Substitutions in a minibinder against a bacterial YlxR family protein

The surface that this 92-residue minibinder covers on its target, a bacterial YlxR family protein, is rich in arginine. It runs from a set of strands, across adjoining loops, to a short helical stretch that exposes leucine and alanine side chains. All structures and binding effects described here are computed, and none has been measured.

Target sequence: MPTRTCVGCRRARPAGELVRLAASGGVLAVDRHGRLGGRGVYLCPDPSCVRAALRRRGLFSAALRRRVAVPDADTLVAAVVGGAEAAPRETTMPCGRAAGEK

Starting binder sequence: MKFKNKKELKKFIKKRLKEEYGEAASEGYWLIDEYIPDDDKEPSDEEIKDAIYDAASIAVKIRNGDEDYGDSEESKKIIEETTNEIFNLIKQ

A model of the two together, with the target as the first chain:
Amino acid sequence: MPTRTCVGCRRARPAGELVRLAASGGVLAVDRHGRLGGRGVYLCPDPSCVRAALRRRGLFSAALRRRVAVPDADTLVAAVVGGAEAAPRETTMPCGRAAGEK
Amino acid sequence: MKFKNKKELKKFIKKRLKEEYGEAASEGYWLIDEYIPDDDKEPSDEEIKDAIYDAASIAVKIRNGDEDYGDSEESKKIIEETTNEIFNLIKQ
């Protein structure tokens, strides 16, 4: 596992000890399963690191080299520390239309 | 070095980063504006250092072709040297 630097504390750690975040539909999202392509940023799973990065929130768009909306602190802390994947979605299924209609 | 306002301070930082990193520096300019907004509050030393550091970090990553943020100890050293140099000029 390569090393990555946490954008909150600026310490290098093995990537497996960090939480990867990437762009998903113009929003900064946690990518625990490697499903999001493109560039990533990394955070320790620690509320203090998340909050430190949020004081410098423009860094996310700069590092990803695309504009992303950054969730509020409570949402991002919950996603990074609490294990939630990506910003909450009310529906994530491929679509009830395709499978059920035939 | 003394600055009339935050706008002149930020122009100095951007100029020095451009001198150090060329066109790659421009990708971080808006971070400097974000960290040091044009309001009545004086920027702290930490805010100034963070603006320089993060903007330099982006420039270095772009020049090196790095896809992800901040993964080299050698790059961190270079970024720290740039940050200290520019910060010291600001505080002289």
């Amino acid at each position: 596992m390569p090393t990555r630097t946490c954008v909150g504390c600026r310490r290098a750690r093995p990537a497996g000890e960090l939480v990867r975040l990437a762009a998903s539909g113009g929003v900064l999202a946690v990518d625990r399963h490697g499903r999001l392509g493109g560039r990533g940023v990394y955070l320790c799973p620690d509320p203090s690191c998340v909050r430190a990065a949020l004081r410098r929130r423009g860094l996310f768009s700069a590092a990803l080299r695309r504009r992303v909306a950054v969730p509020d602190a409570d949402t991002l802390v919950a996603a990074v520390v609490g294990g939630a994947e990506a910003a909450p979605r009310e529906t994530t299924m491929p679509c009830g239309r395709a499978a059920g209609e035939k | 070095m003394k600055f009339k306002n935050k706008k002149e301070l930020k122009k100095f930082i951007k100029k020095r980063l451009k001198e150090e990193y060329g066109e790659a520096a421009s990708e971080g300019y808006w971070l400097i504006d974000e960290y040091i907004p044009d309001d009545d509050k004086e920027p702290s030393d930490e805010e100034i250092k963070d603006a320089i550091y993060d903007a330099a970090s982006i420039a270095v990553k772009i020049r090196n072709g790095d896809e992800d943020y901040g993964d080299s100890e050698e790059s961190k050293k270079i970024i720290e040297e740039t940050t200290n140099e520019i910060f010291n000029l600001i505080k002289q």

In the starting model, the binder's second and third helices lie against target residues 56 to 65, and the third also reaches target Arg10. The loop that follows runs along the target's strands and leads into helix 4. Each variant is made from, and compared with, the best design so far, called the reference.

1. Under Leu31Val + Asp54Ala + Ile58Leu, the interface is predicted to become weaker. In the reference, binder Leu31 rests on target Gly58, Leu59 and Ala62, binder Asp54 forms salt bridges with target Arg10 and Arg56, and binder Ile58 covers target Ala62 and Ala63. The variant removes a charge and reshapes the nonpolar side chains together, and it cannot be placed reliably on the target, so no single substitution can be blamed.

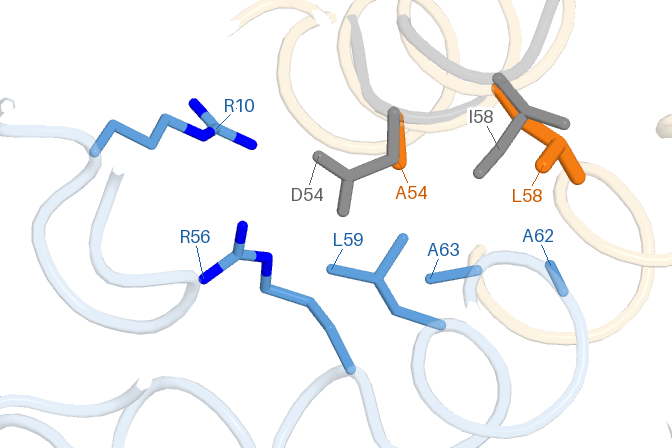
Asp54Ala and Ile58Leu, laid onto the reference pose near target Arg10, Arg56, Leu59, Ala62 and Ala63, with old side chains gray, new ones orange and target residues blue. In every panel, a dashed line is a polar contact in that particular model; the text follows the consensus of the predictions, so the two can differ.

2. Relative to the reference, Asp68Arg is expected to bind worse. Asp68, in the binder's loop, pairs with target Arg4 and hydrogen bonds to target Tyr42 and the backbone of Gly40. The variant's binding mode is uncertain, but a long cation is presumably a poor substitute for a carboxylate beside an arginine.

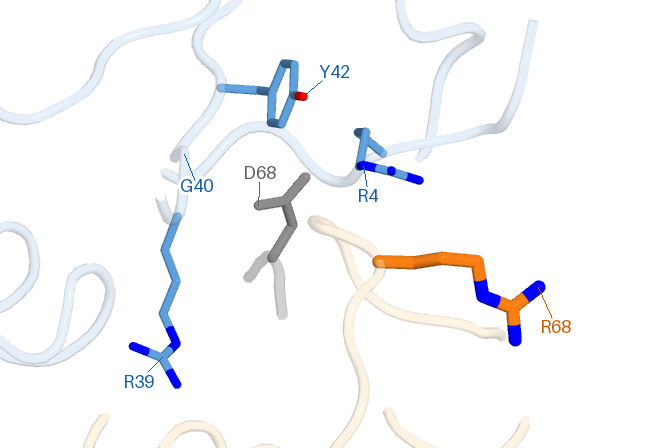
Asp68Arg, superposed on the reference pose, with target Arg4, Arg39, Gly40 and Tyr42.

3. Leu31Ala is evaluated for its effect on binding, and the computed call is unfavorable. The leucine extends from binder helix 2 onto target Gly58, Leu59 and Ala62. No dependable model of the alanine complex emerges. Because glycine and alanine project so little from the target, the binder probably has to supply the bulk here, and a methyl group would fall short.

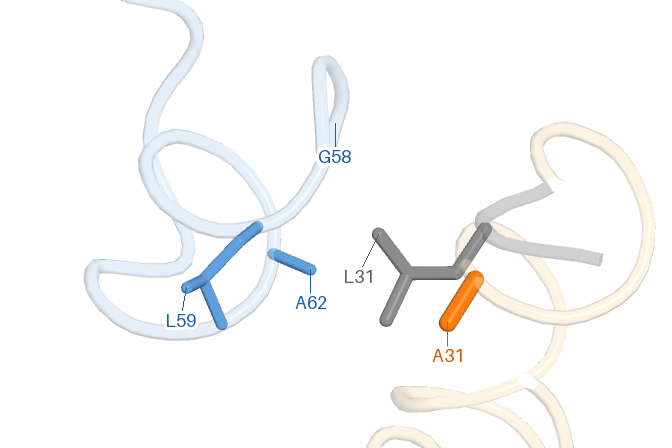
Leu31Ala beside target Gly58, Leu59 and Ala62.

4. The binder with Asp54Tyr is predicted to bind far less avidly than the reference. From helix 3, the aspartate engages target Arg10 and Arg56 while touching Leu59. The tyrosine's own contacts are unresolved, but it gives up the negative charge and brings a large ring, and either could be costly.

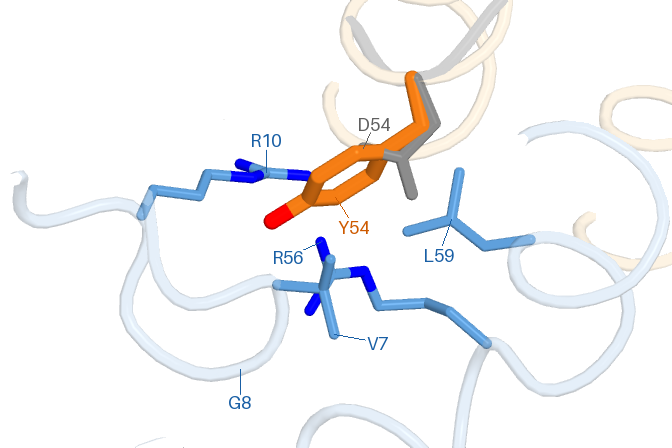
Asp54Tyr, overlaid on the reference pose, among target Val7, Gly8, Arg10, Arg56 and Leu59.

5. With Tyr53Lys, the modelled interface weakens. The tyrosine, also on binder helix 3, lies against target Arg10, and aromatic rings generally make good partners for a guanidinium group. Lysine would set a positive charge beside that arginine, a plausible cause, although the variant has no well-defined position on the target.

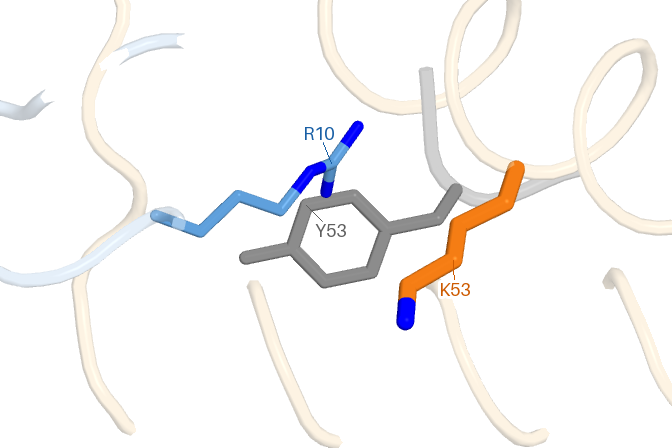
Tyr53Lys next to target Arg10.

6. Compared with the reference, Ile58Ala is expected to bind about the same. The isoleucine on binder helix 3 touches target Ala62 and Ala63, whereas alanine makes no lasting contact. Binder Leu31 also loses target Leu59, and binder Asp68 its hydrogen bond to target Tyr42. These losses have surprisingly little effect, which suggests that bulk at position 58 is dispensable here. The starting design remains the reference.

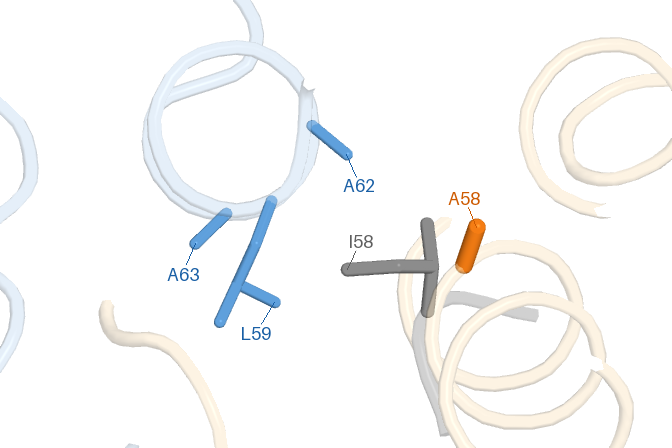
Ile58Ala with target Leu59, Ala62 and Ala63.

7. For Asp54Gln, the predicted effect on binding is strongly unfavorable. Glutamine can hydrogen bond, but it cannot reproduce the aspartate's salt bridges to target Arg10 and Arg56, and no trustworthy pose is found. Since a modest amide suffers as tyrosine does, ring bulk alone seems an insufficient explanation at this position.

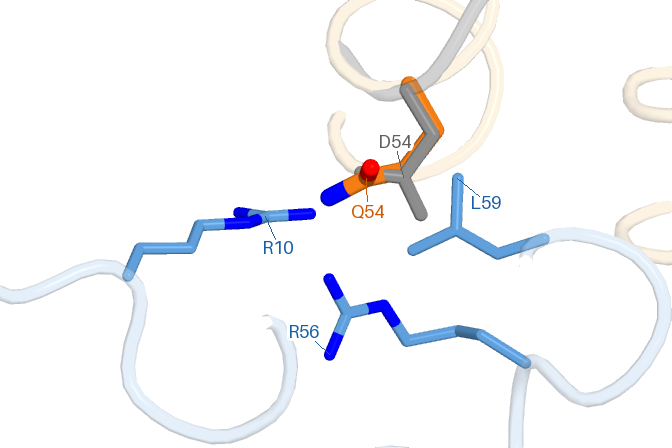
Asp54Gln, placed on the reference pose, with target Arg10, Arg56 and Leu59.

8. The binder with Glu73Trp should, by prediction, bind more avidly than the reference. The glutamate on helix 4 only grazes target Ala12, and the tryptophan has no consistent partner on the target, so the contacts do not explain the gain. Trp73 is carried forward in the new reference.

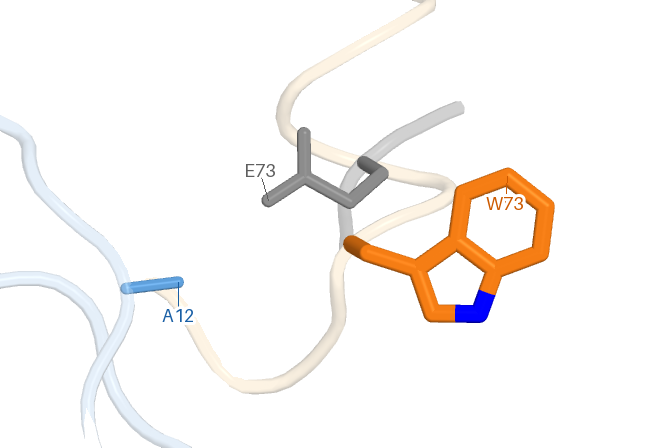
Glu73Trp near target Ala12.

9. Under Glu34Leu, the interface is expected to become weaker. Glu34 on binder helix 2 makes only glancing contact with target Arg57 and Gly58, and the leucine variant cannot be positioned with confidence. Charges attract without close packing, so the glutamate may contribute more beside this basic loop than its light contact suggests.

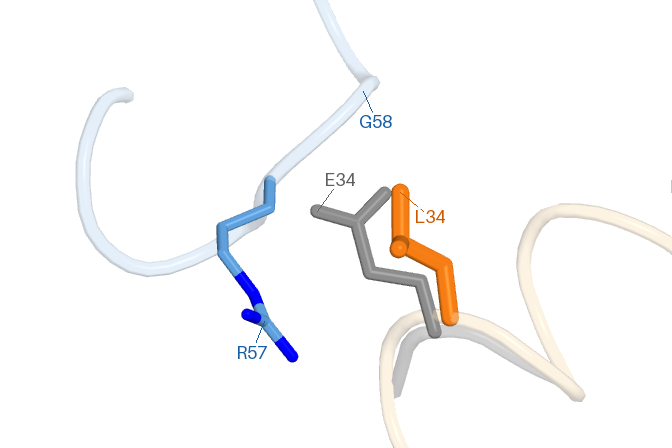
Glu34Leu alongside target Arg57 and Gly58.

10. Relative to the reference, Glu27Thr + Trp30Tyr + Ile62Val is predicted to bind better. On binder helix 2, Thr27 brushes target Arg65 where the glutamate had no regular contact, and Tyr30 just reaches target Gly58 where the tryptophan covered Gly58, Ser61 and Ala62. On helix 3, Val62 keeps the isoleucine's packing against target Arg65. Binder Tyr35 loses its hydrogen bond to the backbone of target Arg56, and binder Tyr69 its contact with target Leu59. This mostly thinner interface does not account for the improvement, and no substitution can be credited alone. All three pass into the new reference.

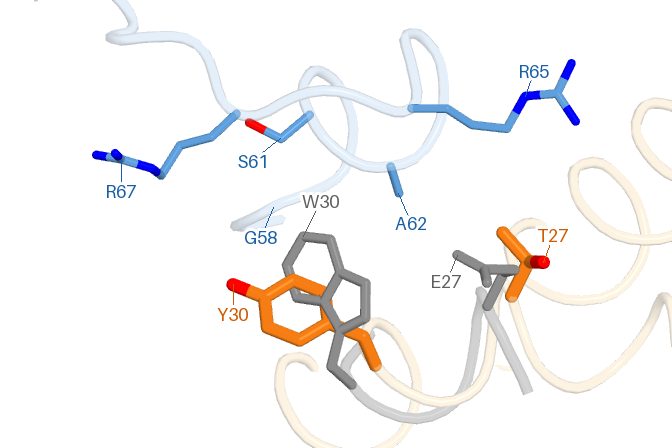
Trp30Tyr and Glu27Thr with target Gly58, Ser61, Ala62, Arg65 and Arg67.

11. Asp50Glu is assessed next, and the computed call on binding is strongly unfavorable. Asp50 on binder helix 3 forms a salt bridge with target Arg10, while the glutamate merely skims target Arg10, Arg55 and Arg56. New contacts appear, from binder Tyr30 and Glu34 to target Gly58 and from binder Ile58 to target Leu59, without compensating. The charge is unchanged, so the likely problem is an extra methylene that moves the carboxylate out of register.

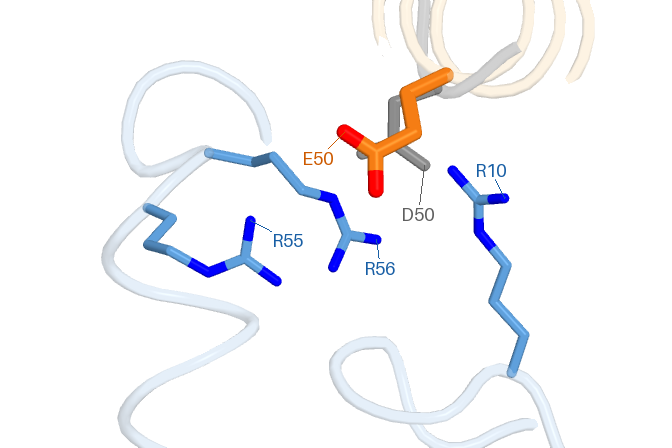
Asp50Glu among target Arg10, Arg55 and Arg56.

12. The binder with Leu31Gly + Tyr35His + Glu67Asp is expected to bind much less avidly than the reference. Binder Leu31 covers the patch around target Leu59, binder Tyr35 leans on target Arg56, and Glu67 in the binder's loop lightly touches target Arg39 and Gly40. The variant gives no reliable complex. Losing the leucine is a reasonable suspect given Leu31Ala, and glycine can also destabilize a helix, but the other substitutions may contribute.

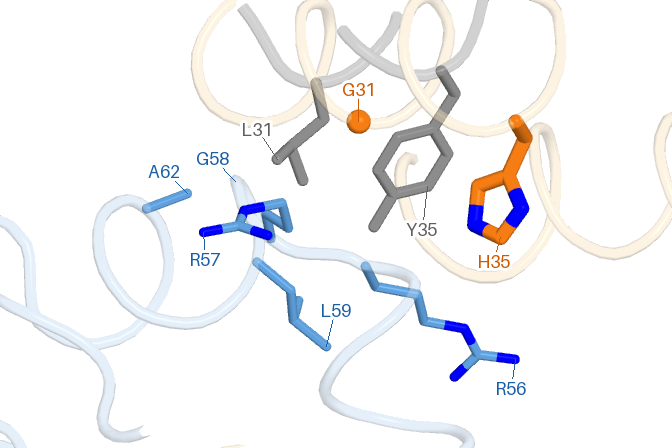
Tyr35His and Leu31Gly with target Arg56, Arg57, Gly58, Leu59 and Ala62.

13. Under Asp54Tyr, now made on the current reference, the predicted interface again becomes far weaker. The aspartate still bridges target Arg10 and Arg56 in the reference, and the tyrosine variant again lacks a settled pose. The substitutions adopted in the meantime apparently do nothing to relieve the dependence on this residue.

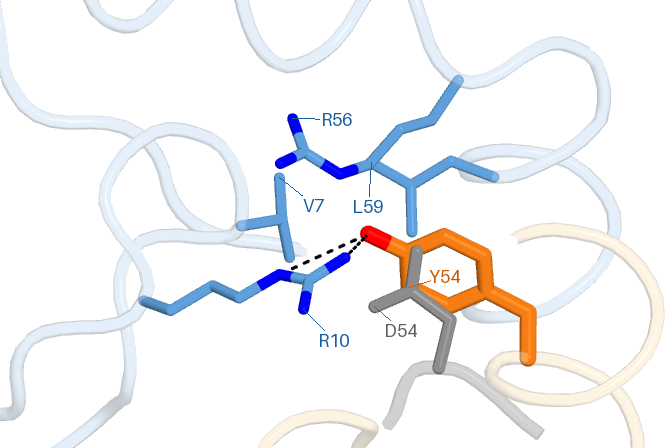
Asp54Tyr with target Val7, Arg10, Arg56 and Leu59.

14. Against the reference, Asp68Met is predicted to bind far worse. By now the aspartate pairs with target Arg4 and Arg20, besides hydrogen bonding to target Tyr42 and the Gly40 backbone. Methionine keeps none of this and lies against target Ala63 instead, while binder Glu34 gains a hydrogen bond to the backbone of target Gly58. Taken with Asp68Arg, this suggests a site suited to a carboxylate, which offers both negative charge and hydrogen bond acceptors.

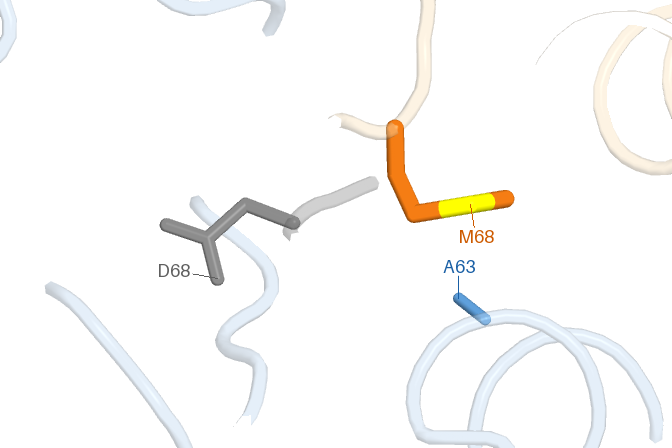
Asp68Met near target Ala63, with the old binder laid onto the new pose.

15. For Tyr53Asp, the computed verdict on binding is strongly unfavorable. An acid beside target Arg10 might look attractive, but it removes the ring that lies against that arginine, and the resulting geometry is uncertain. With lysine and aspartate both disfavored, aromatic packing is probably what matters, particularly as binder Asp50 and Asp54 already supply negative charge there.

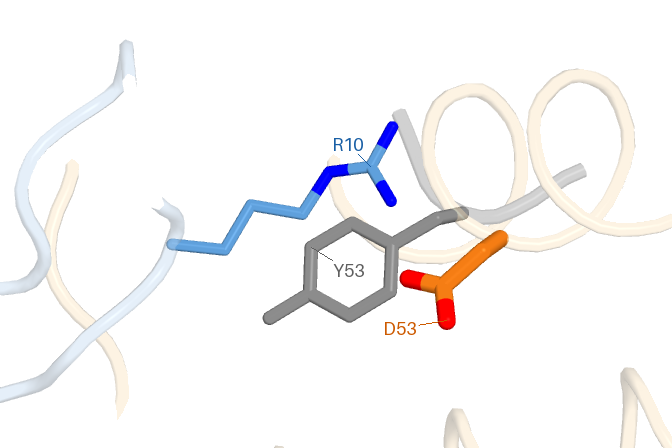
Tyr53Asp beside target Arg10.

16. The binder with Tyr30Trp + Asp54Glu + Ile58Val is modelled as binding far less avidly than the reference. Binder Tyr30 has only a light touch on target Gly58, binder Asp54 holds target Arg10 and Arg56, and binder Ile58 meets target Ala62 and Ala63. The new contacts cannot be assigned. Tryptophan was present at the start and position 58 tolerated alanine, so suspicion falls on the longer acid, although Asp54Glu is not tested alone.

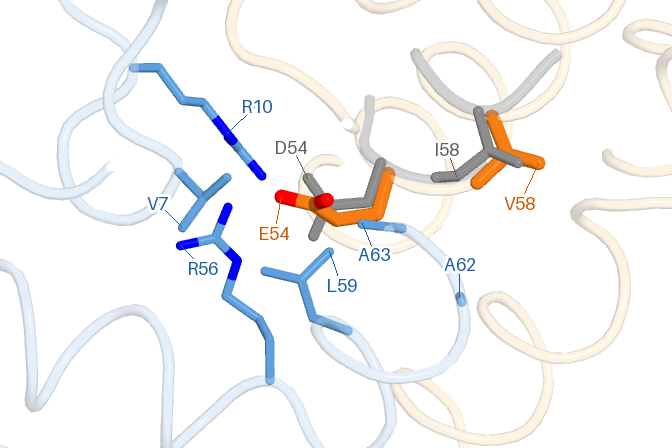
Asp54Glu and Ile58Val, superposed on the reference pose, with target Val7, Arg10, Arg56, Leu59, Ala62 and Ala63.

17. Under Lys61His, the interface is predicted to become stronger. Neither side chain at this helix 3 position stays in contact with the target, but binder Gly70 gains a main-chain hydrogen bond with the backbone of target Thr5. The benefit may be indirect, through a better seated loop or less positive charge near a basic target. His61 joins the reference.

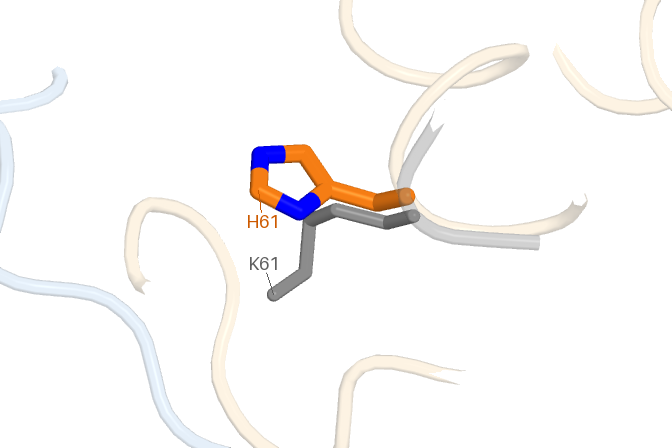
Lys61His, with no target residue near enough to be drawn.

18. Relative to the reference, Asp54Phe + Asp66Val + Tyr69Leu is expected to bind far worse. Phenylalanine cannot form the salt bridges to target Arg10 and Arg56. In the binder's loop, Asp66 only grazes target Arg39, whereas Tyr69 nestles against target Val7, Val41 and Ala63 and pairs its backbone with that of Gly40. The variant has no convincing placement. The result fits the other replacements of Asp54, leaving the cost of the loop substitutions unknown.

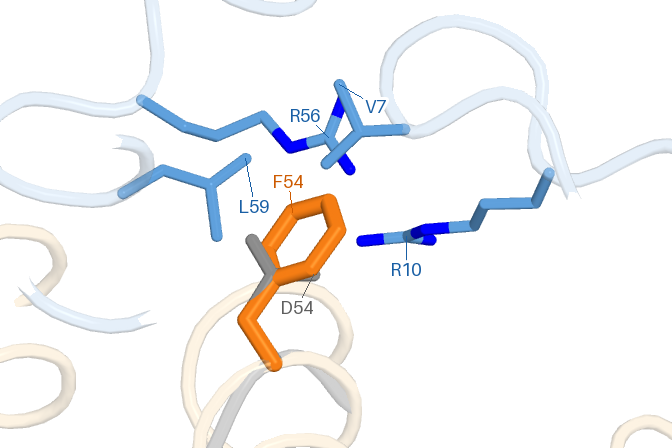
Asp54Phe, overlaid on the reference pose, with target Val7, Arg10, Arg56 and Leu59.

19. Asp71Gln is evaluated for its effect on binding, and the predicted call is strongly favorable. Both side chains at this binder loop position rest against target Arg4. The aspartate's initial salt bridge to it is already absent in the reference, so there may be little to lose with the charge. Binder Trp73 now settles onto target Ala12, hinting that glutamine helps seat the start of helix 4, though this may not explain so large a gain. Gln71 is kept.

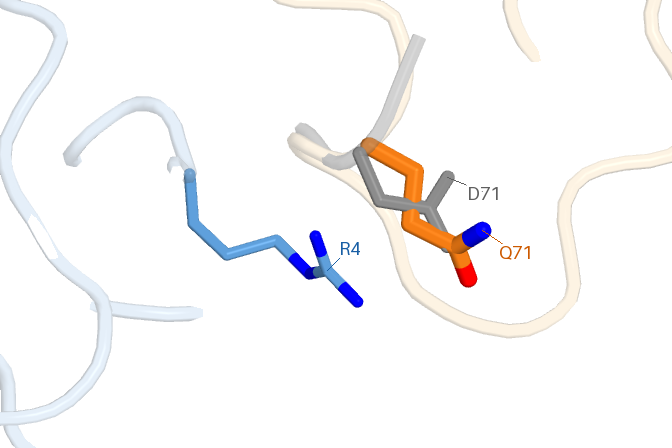
Asp71Gln against target Arg4.

This last variant is the best design overall. It carries Glu27Thr + Trp30Tyr + Lys61His + Ile62Val + Asp71Gln + Glu73Trp and is predicted to bind far better than the starting design, with a confidently modelled interface.

Final binder sequence: MKFKNKKELKKFIKKRLKEEYGEAASTGYYLIDEYIPDDDKEPSDEEIKDAIYDAASIAVHVRNGDEDYGQSWESKKIIEETTNEIFNLIKQ

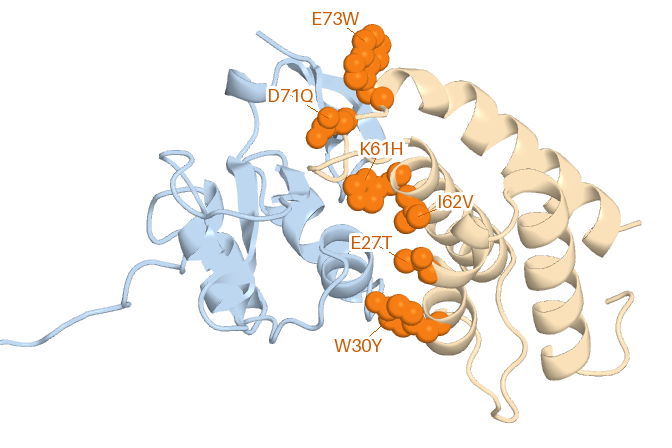
The whole final complex, with the target pale blue, the binder pale orange and the side chains that differ from the start as orange spheres.

Against this target, the predictions chiefly favor short, accurately placed acids. Binder Asp50 and Asp54 converge on target Arg10, with Asp54 also holding target Arg56, and the ring of binder Tyr53 completes that site. Binder Asp68 anchors the loop at target Arg20, Gly40 and Tyr42. On helix 2, the predictions favor a leucine-sized hydrophobe at position 31, over target Gly58, Leu59 and Ala62, and glutamate rather than leucine at position 34, which ends up in a salt bridge with target Arg57.

The predicted gains come from around these anchors: tryptophan at binder position 73, finally lying on target Thr3 and Ala12, glutamine at 71, histidine at 61, and Thr27, Tyr30 and Val62 as a group. In the final model, binder Tyr30 hydrogen bonds to the backbone of target Gly58 and Ala62, while binder Tyr69 and Gly70 pair their backbones with target Gly40 and Thr5. The predictions argue against replacing binder Asp54 or Asp68, lengthening Asp50, trimming Leu31, or exchanging Tyr53 for a charged residue. Basic as this surface is, they favor negative charge where it can meet a particular arginine, and leave room for neutral side chains elsewhere.